A binder for this site on a MerR family transcriptional regulator from Actinomycetes faced a mixed chemical problem. The surface was rich in arginine, whose charged tip and long aliphatic stem invite different partners, and it also presented aspartates, exposed backbone and a hydrophobic helical patch.

Target sequence: MTGPTVGVFAISVAAEMAGTNVQNLRVYERKGLVDPDRTAGGTRLYSRDDVDRLSRIRDLLDLGLNLAGIAAVLQLEAENARLRQEVLRLRDARRA

Starting antibody Fv: VH: QVQLVQSGAEVKKPGASVKVSCKASGYGFTDSEYHWVRQAPGQGLEWMGRIGALLGILKYAPRLQDRVTMTRDTSTSTVYMELSSLRSEDTAVYYCARYNLETDEMYWGQGTTVTVSS VL: DVVMTQSPLSLPVTLGQPASISCKSSQSLVDDDGDNLLHWFQQRPGQSPRRLIYKGSNRASGVPDRFSGSGSGTDFTLKISRVEAEDVGVYYCMQDLLIPDTFGQGTRLEIK

The predicted pose of the binder on its target:
């Protein structure tokens, strides 16, 4: 039940782990930068992936990017990671 | 204005897969999330999942998560829904819907009829 | 899953008269921001759904002011103050507080 996409952290814990505050997490949600799960009572829960993304957002803010630039970087980083995995898969397939 | 145009009707056999596209026009592709909702003949609406256009963040209906895949292509402003291992009860009209996260505006595509029959 | 129960399921209405549709959820739809995550949709015959009301009481753009939503928590109502011929169709309530998003069974509105 505790995979990287499963919500396990309350909003205050996620904010502390990511080095930001609760208000910022609500702003990021409205911008499409995080989409947390909820408990049965409707309270937001954040996953490991969410916290990792939030931490990356903080780092990019410290570099002076605005939220639009952060979104572009995150998209590029995700595509880079996907392409690196595909290169590894193709290299393994061609070893023969 | 904002329009969502879906791909055409599909006829499939049980066990096959179907991939429905939904192309958004106008501004705001990346400021929106896209939902897929289906409607079996004579029945109500069933939510299948959503994808955020900006980062591709996914939420699937748990009942369908093993068979549904949603993707998006920001360069063509298009979202996709693929449903695998089709059964006769998957016969439905499949709708995409655009929800703007900042304005709360919502628009629906015209629907795509998928028929699963032997 | 959150169960959404509509009543009535069939609603014959005389042209020009008011109509009222109830939606009850199996749990509160108030989120941790205080918003009611309950929405109303209209589906005219042969057409895609169209959102009428969002977050309990907010009228979507382009929706006539004869449509109104009210209620909170678990009990919600859609009202049409004066039914017109174009209002024929099926009306659905929907919640998006908890995954999966769920719809009511629908209320078929007809002119008698």

All structures, and every gain, loss or tie described here, were computational estimates rather than measurements. Numbering is sequential along each chain, not by an antibody scheme. Binder residues are marked heavy-chain or light-chain, and unmarked numbered residues belong to the target.

## Trial 1

When light-chain D101H was introduced, the predicted complex was tighter. Neither aspartate nor histidine at this CDR-L3 position held a steady target contact, and light-chain Asp32 stopped packing against Arg44, so the contacts did not explain the gain. The variant became the working design.

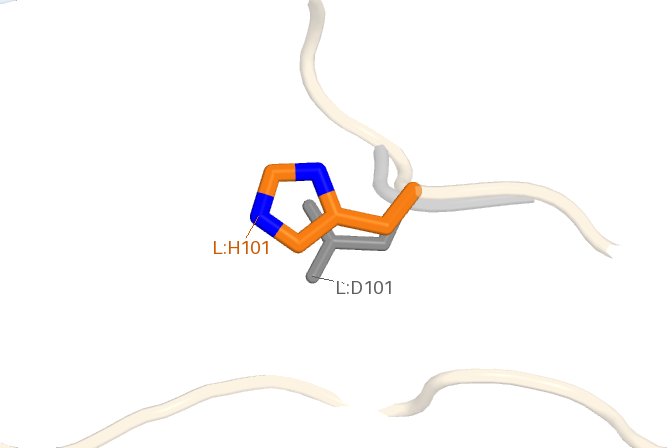
Light-chain D101H, with the old side chain gray and the new one orange; target residues, blue in other close-ups, were too distant to draw. Dashes in these pictures mark polar contacts in a single prediction; the description keeps to bonds found in a majority of the models.

## Trial 2

A variant with heavy-chain L101I and light-chain D33N, L97I and L98Y was built from the working design and predicted to be a much weaker binder. It could not be placed reliably on the target. Asparagine removed the charge that light-chain Asp33 had paired with Arg26 and Arg44, but no single edit could be blamed. All were discarded.

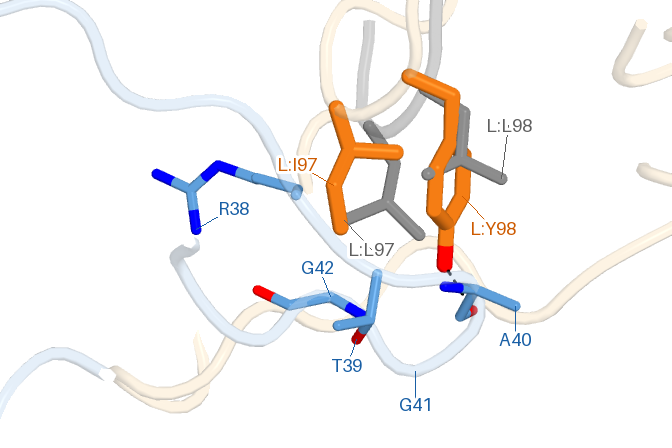
Light-chain L98Y and L97I beside the target stretch from Arg38 to Gly42.

## Trial 3

With heavy-chain L101D and light-chain Q27W, computed binding was far weaker than that of the working design. The tryptophan kept the hydrogen bond to the Ala40 backbone and added packing there. The aspartate in CDR-H3, despite its complementary charge, lost the leucine's backbone hydrogen bond to Arg30 and only grazed that residue, making it the likelier cause. Neither edit was kept.

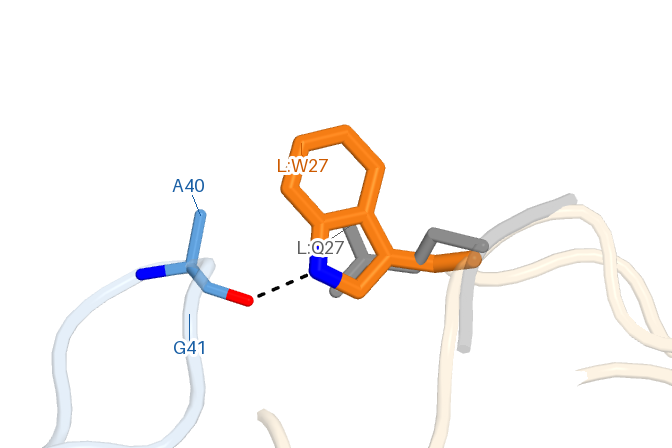
Light-chain Q27W beside target Ala40 and Gly41.

## Trial 4

After heavy-chain L101Y and light-chain L98R, the modelled interface was plausibly less stable. The tyrosine retained the backbone hydrogen bond to Arg30 and lay against Arg30 and Gly32, while the arginine reached the Thr39 backbone. These added contacts did not explain the loss, although a positive charge near Arg38 may have been costly. Both edits were dropped.

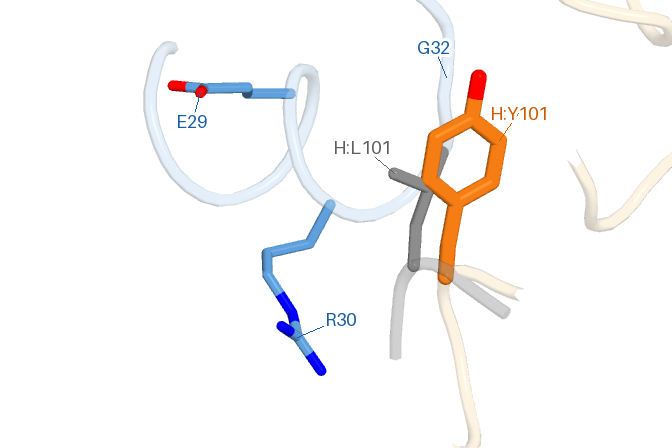
Heavy-chain L101Y with target Glu29, Arg30 and Gly32.

## Trial 5

Against the working design, the variant with heavy-chain L55M, E102W and T103Q and light-chain L98N lost heavily on predicted affinity. The methionine stayed on the hydrophobic patch at Leu33 and Leu74, the glutamine made no lasting contact, and the asparagine hydrogen-bonded to the Thr39 backbone. The tryptophan replaced a salt bridge to Lys31 with packing, possibly a poor trade. None was retained.

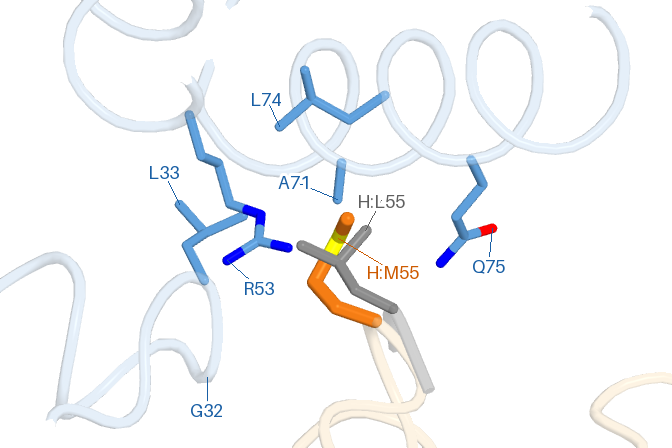
Heavy-chain L55M among target Leu33, Ala71, Leu74 and Gln75.

## Trial 6

When heavy-chain E102D and light-chain D33L, L37V and L97I were introduced, the predicted complex was weaker. The aspartate preserved the Lys31 salt bridge, the isoleucine added a backbone hydrogen bond to Arg38, and the valine gave up only a marginal contact. Light-chain Leu33 rested against Arg26 and Arg44 in place of salt bridges, and light-chain Asp32 lost its pairing with Arg38. The cause remained unresolved, and the working design stood.

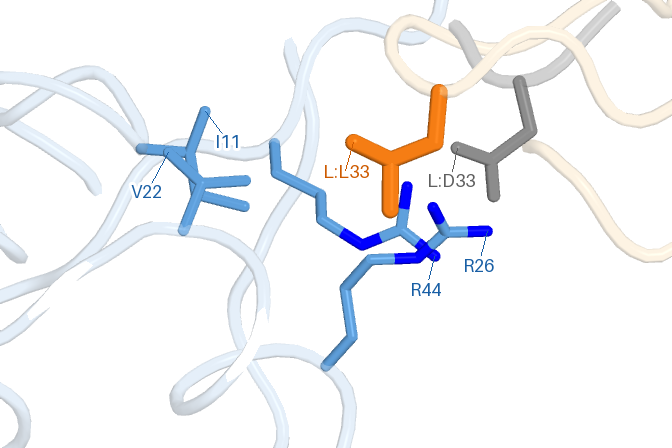
Light-chain D33L with target Ile11, Val22, Arg26 and Arg44.

## Trial 7

Built from the working design, the variant with heavy-chain A53P and light-chain D33Y was the stronger predicted binder. Proline in CDR-H2 met Lys31 and Gly32, where alanine had made no steady contact. Tyrosine in CDR-L1 exchanged the salt bridges for packing against Arg26, Arg44 and Ile11. An aromatic ring can lie along arginine side chains, and proline may have stiffened its loop, but their contributions were not separated. Both were carried forward.

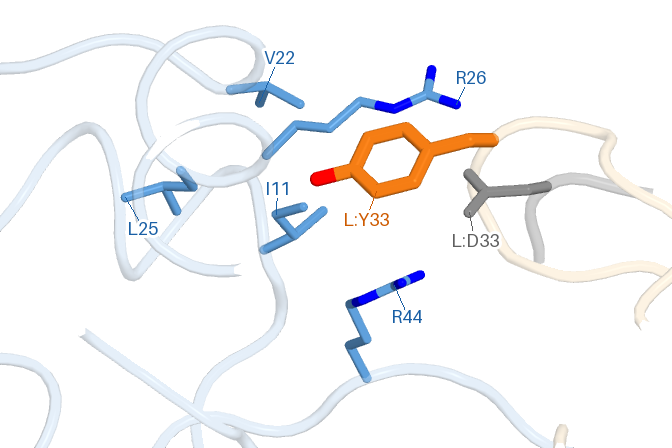
Light-chain D33Y with target Ile11, Arg26 and Arg44.

## Trial 8

With heavy-chain G56A, L101M and M106F and light-chain N36L, computed binding was stronger than that of the working design. Only the methionine steadily touched the target, keeping the packing against Arg30 and restoring a backbone hydrogen bond to it. Heavy-chain Leu54 and Leu55 gained backbone-to-backbone hydrogen bonds with Lys31 and Gly32, respectively, perhaps because the neighbouring alanine settled CDR-H2. All four edits entered the working design, with individual credit unknown.

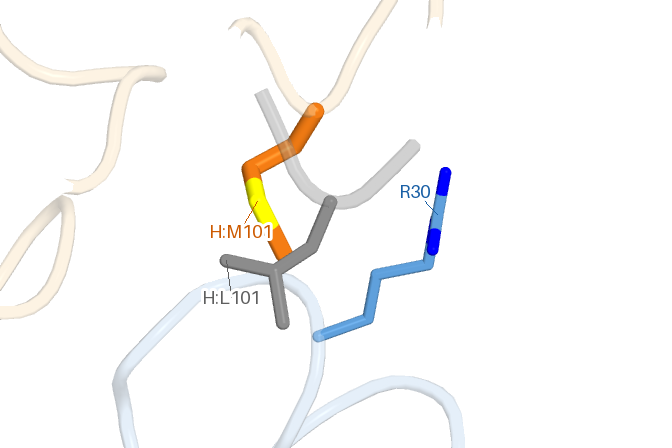
Heavy-chain L101M beside target Arg30.

## Trial 9

After light-chain D32E, the modelled interface was plausibly as stable as before. Glutamate preserved the salt bridge and hydrogen bond to Arg44 and also touched Thr43, while light-chain Asp31 lost its bridge to Arg38. Either acid appeared to serve, and aspartate stayed.

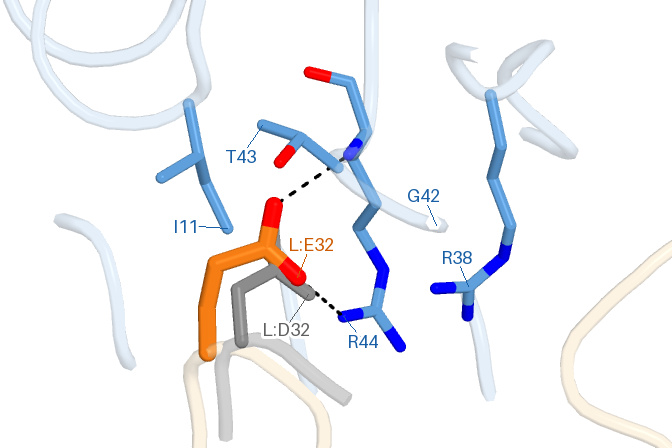
Light-chain D32E with target Arg38, Thr43 and Arg44.

## Trial 10

Against the working design, the variant with heavy-chain L54F, L55F and K59L and light-chain D31K lost by a wide margin on predicted affinity. No dependable binding geometry emerged. The phenylalanines may have crowded the patch around Leu33 and Ala71 where the leucines had sat. The other edits removed the partner of Asp37 and reversed a charge that had paired with Arg38 and Arg44. The set was discarded.

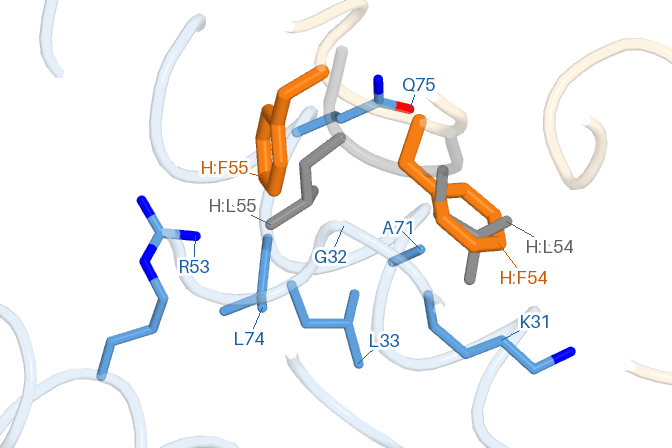
Heavy-chain L55F and L54F with target Leu33, Ala71, Leu74 and Gln75.

## Trial 11

When heavy-chain E102W and light-chain L97W were introduced, the predicted complex was much weaker. Heavy-chain Trp102 lost the Lys31 salt bridge without a replacement. Light-chain Trp97 still touched Gly42 but gave up the packing and backbone hydrogen bond at Arg38. Hydrogen bonds elsewhere in both chains also disappeared, suggesting that the bulky rings disturbed the fit. Neither was kept.

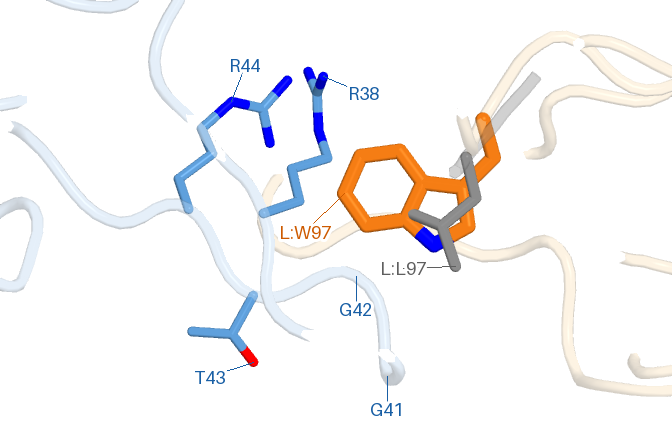
Light-chain L97W with target Arg38, Gly42 and Arg44.

## Trial 12

The heavy-chain P53E and L55H variant, built from the working design, was predicted to be a far weaker binder. Glutamate lost the proline's contacts, and histidine touched only Gly32, leaving Leu33, Ala71, Leu74 and Gln75. Heavy-chain Leu54 also came away from Lys31 and Leu33. Polar side chains apparently unseated this hydrophobic loop tip, and both were dropped.

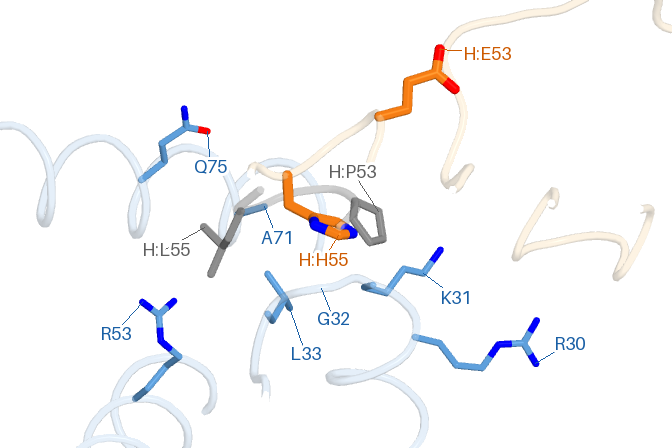
Heavy-chain L55H and P53E with target Lys31, Gly32, Leu33 and Ala71.

## Trial 13

With heavy-chain R50Q, computed binding was on par with that of the working design. The arginine's salt bridge to Asp35 vanished, but heavy-chain Lys59 switched its own bridge from Asp37 to Asp35, which may have compensated. The edit was not carried forward.

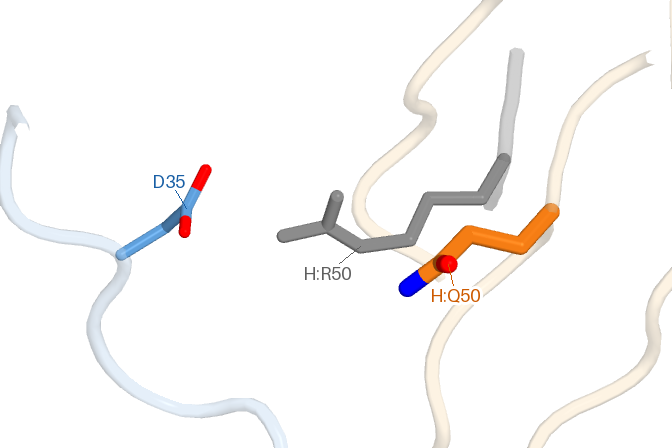
Heavy-chain R50Q beside target Asp35.

## Trial 14

After heavy-chain R50N, L54M and K59R and light-chain D35Q, the modelled interface was plausibly less stable. The asparagine left target Asp35 to the new arginine, which did not bridge to Asp37. The methionine gained a backbone hydrogen bond to Gln75 but lost the one to Lys31, along with the Ala68 contact. The glutamine reduced a salt bridge with Arg26 to a hydrogen bond. Several losses may have added up, and the working design stood.

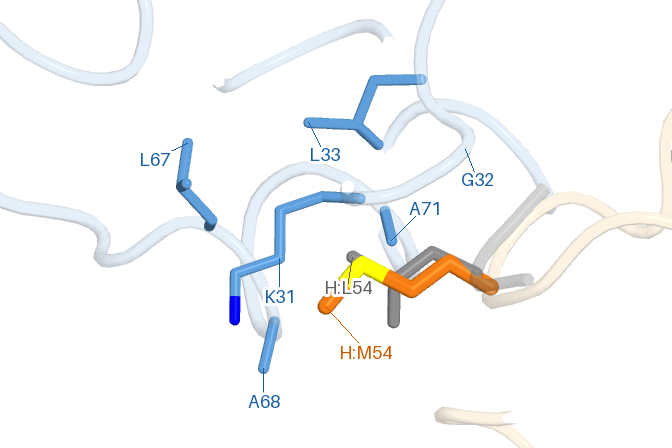
Heavy-chain L54M with target Lys31, Leu33, Ala68 and Ala71.

## Trial 15

Against the working design, the light-chain Y33W and L97Q variant roughly tied on predicted affinity. Tryptophan still lay against Arg26 and Arg44, touching Glu29 instead of Ile11. Glutamine lost the packing against Arg38 but kept the backbone hydrogen bond and the Gly42 contact. Both seemed tolerated, unless their effects cancelled, and neither was adopted.

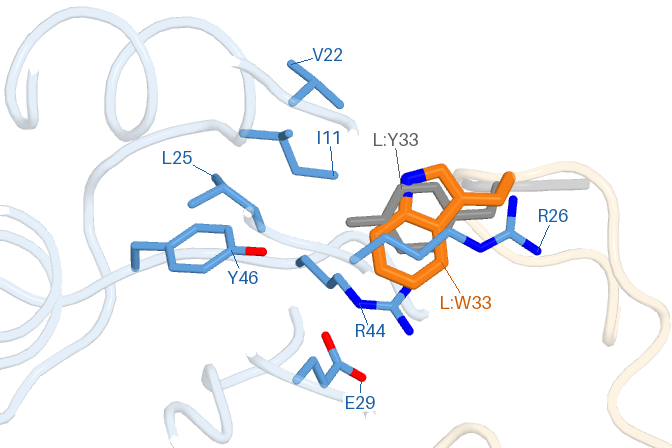
Light-chain Y33W with target Ile11, Arg26, Glu29 and Arg44.

## Trial 16

When heavy-chain R50N, P53Y, K59N and Y99Q were introduced, the predicted complex was far weaker. The new tyrosine touched Lys31 but not Gly32, and the glutamine, like its predecessor, made no steady contact. The asparagines removed the salt bridges to Asp35 and Asp37, offering only a hydrogen bond to Asp35. Unlike in trial 13, neither position kept a positive charge, which may account for the drop. The edits were discarded.

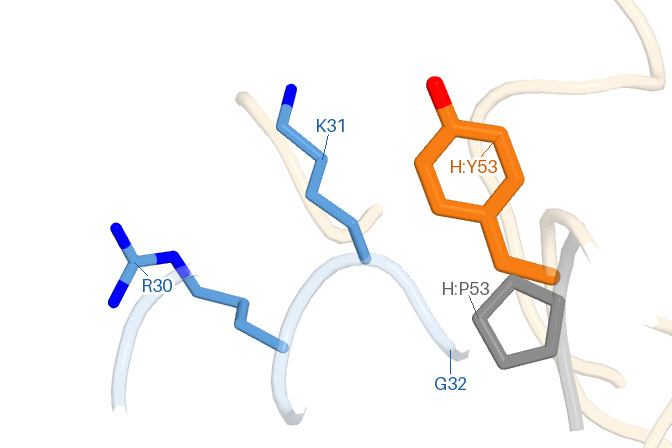
Heavy-chain P53Y with target Arg30, Lys31 and Gly32.

## The resulting design

The best design was the one formed in trial 8, predicted to bind far better than the start. It carried heavy-chain A53P, G56A, L101M and M106F and light-chain D33Y, N36L and D101H.

Final sequence: VH: QVQLVQSGAEVKKPGASVKVSCKASGYGFTDSEYHWVRQAPGQGLEWMGRIGPLLAILKYAPRLQDRVTMTRDTSTSTVYMELSSLRSEDTAVYYCARYNMETDEFYWGQGTTVTVSS VL: DVVMTQSPLSLPVTLGQPASISCKSSQSLVDDYGDLLLHWFQQRPGQSPRRLIYKGSNRASGVPDRFSGSGSGTDFTLKISRVEAEDVGVYYCMQDLLIPHTFGQGTRLEIK

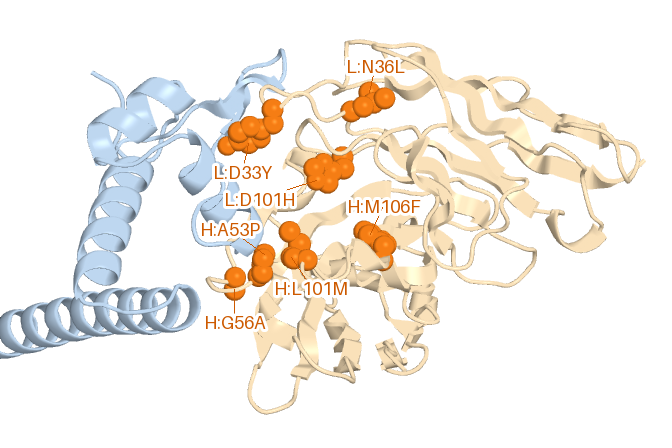
The whole final complex, with the target pale blue, the binder pale orange and side chains that differ from the start as orange spheres.

The predictions favored a nonpolar CDR-H2 tip, with heavy-chain Pro53 against Lys31 and Gly32, and heavy-chain Leu54 and Leu55 on the patch around Leu33 and Ala71. Beside it, they favored positive charge facing Asp35 and Asp37, although heavy-chain Arg50 was dispensable while heavy-chain Lys59 remained. In CDR-H3, the preferred arrangement had heavy-chain Met101 on Arg30 and an acid, heavy-chain Glu102, paired with Lys31.

Around Arg26, Arg38 and Arg44, the predictions favored a mixture of charge and packing: acids at light-chain positions 31, 32 and 35, an aromatic ring at light-chain position 33, and a medium-sized side chain at light-chain position 97.

Most edits came in groups, so the cautions are inferences. The predictions argued against polar or bulky aromatic residues at the CDR-H2 tip, aspartate at heavy-chain position 101, tryptophan at heavy-chain position 102 or light-chain position 97, positive charge near Arg38, and leaving the target's Asp35 and Asp37 without a basic partner.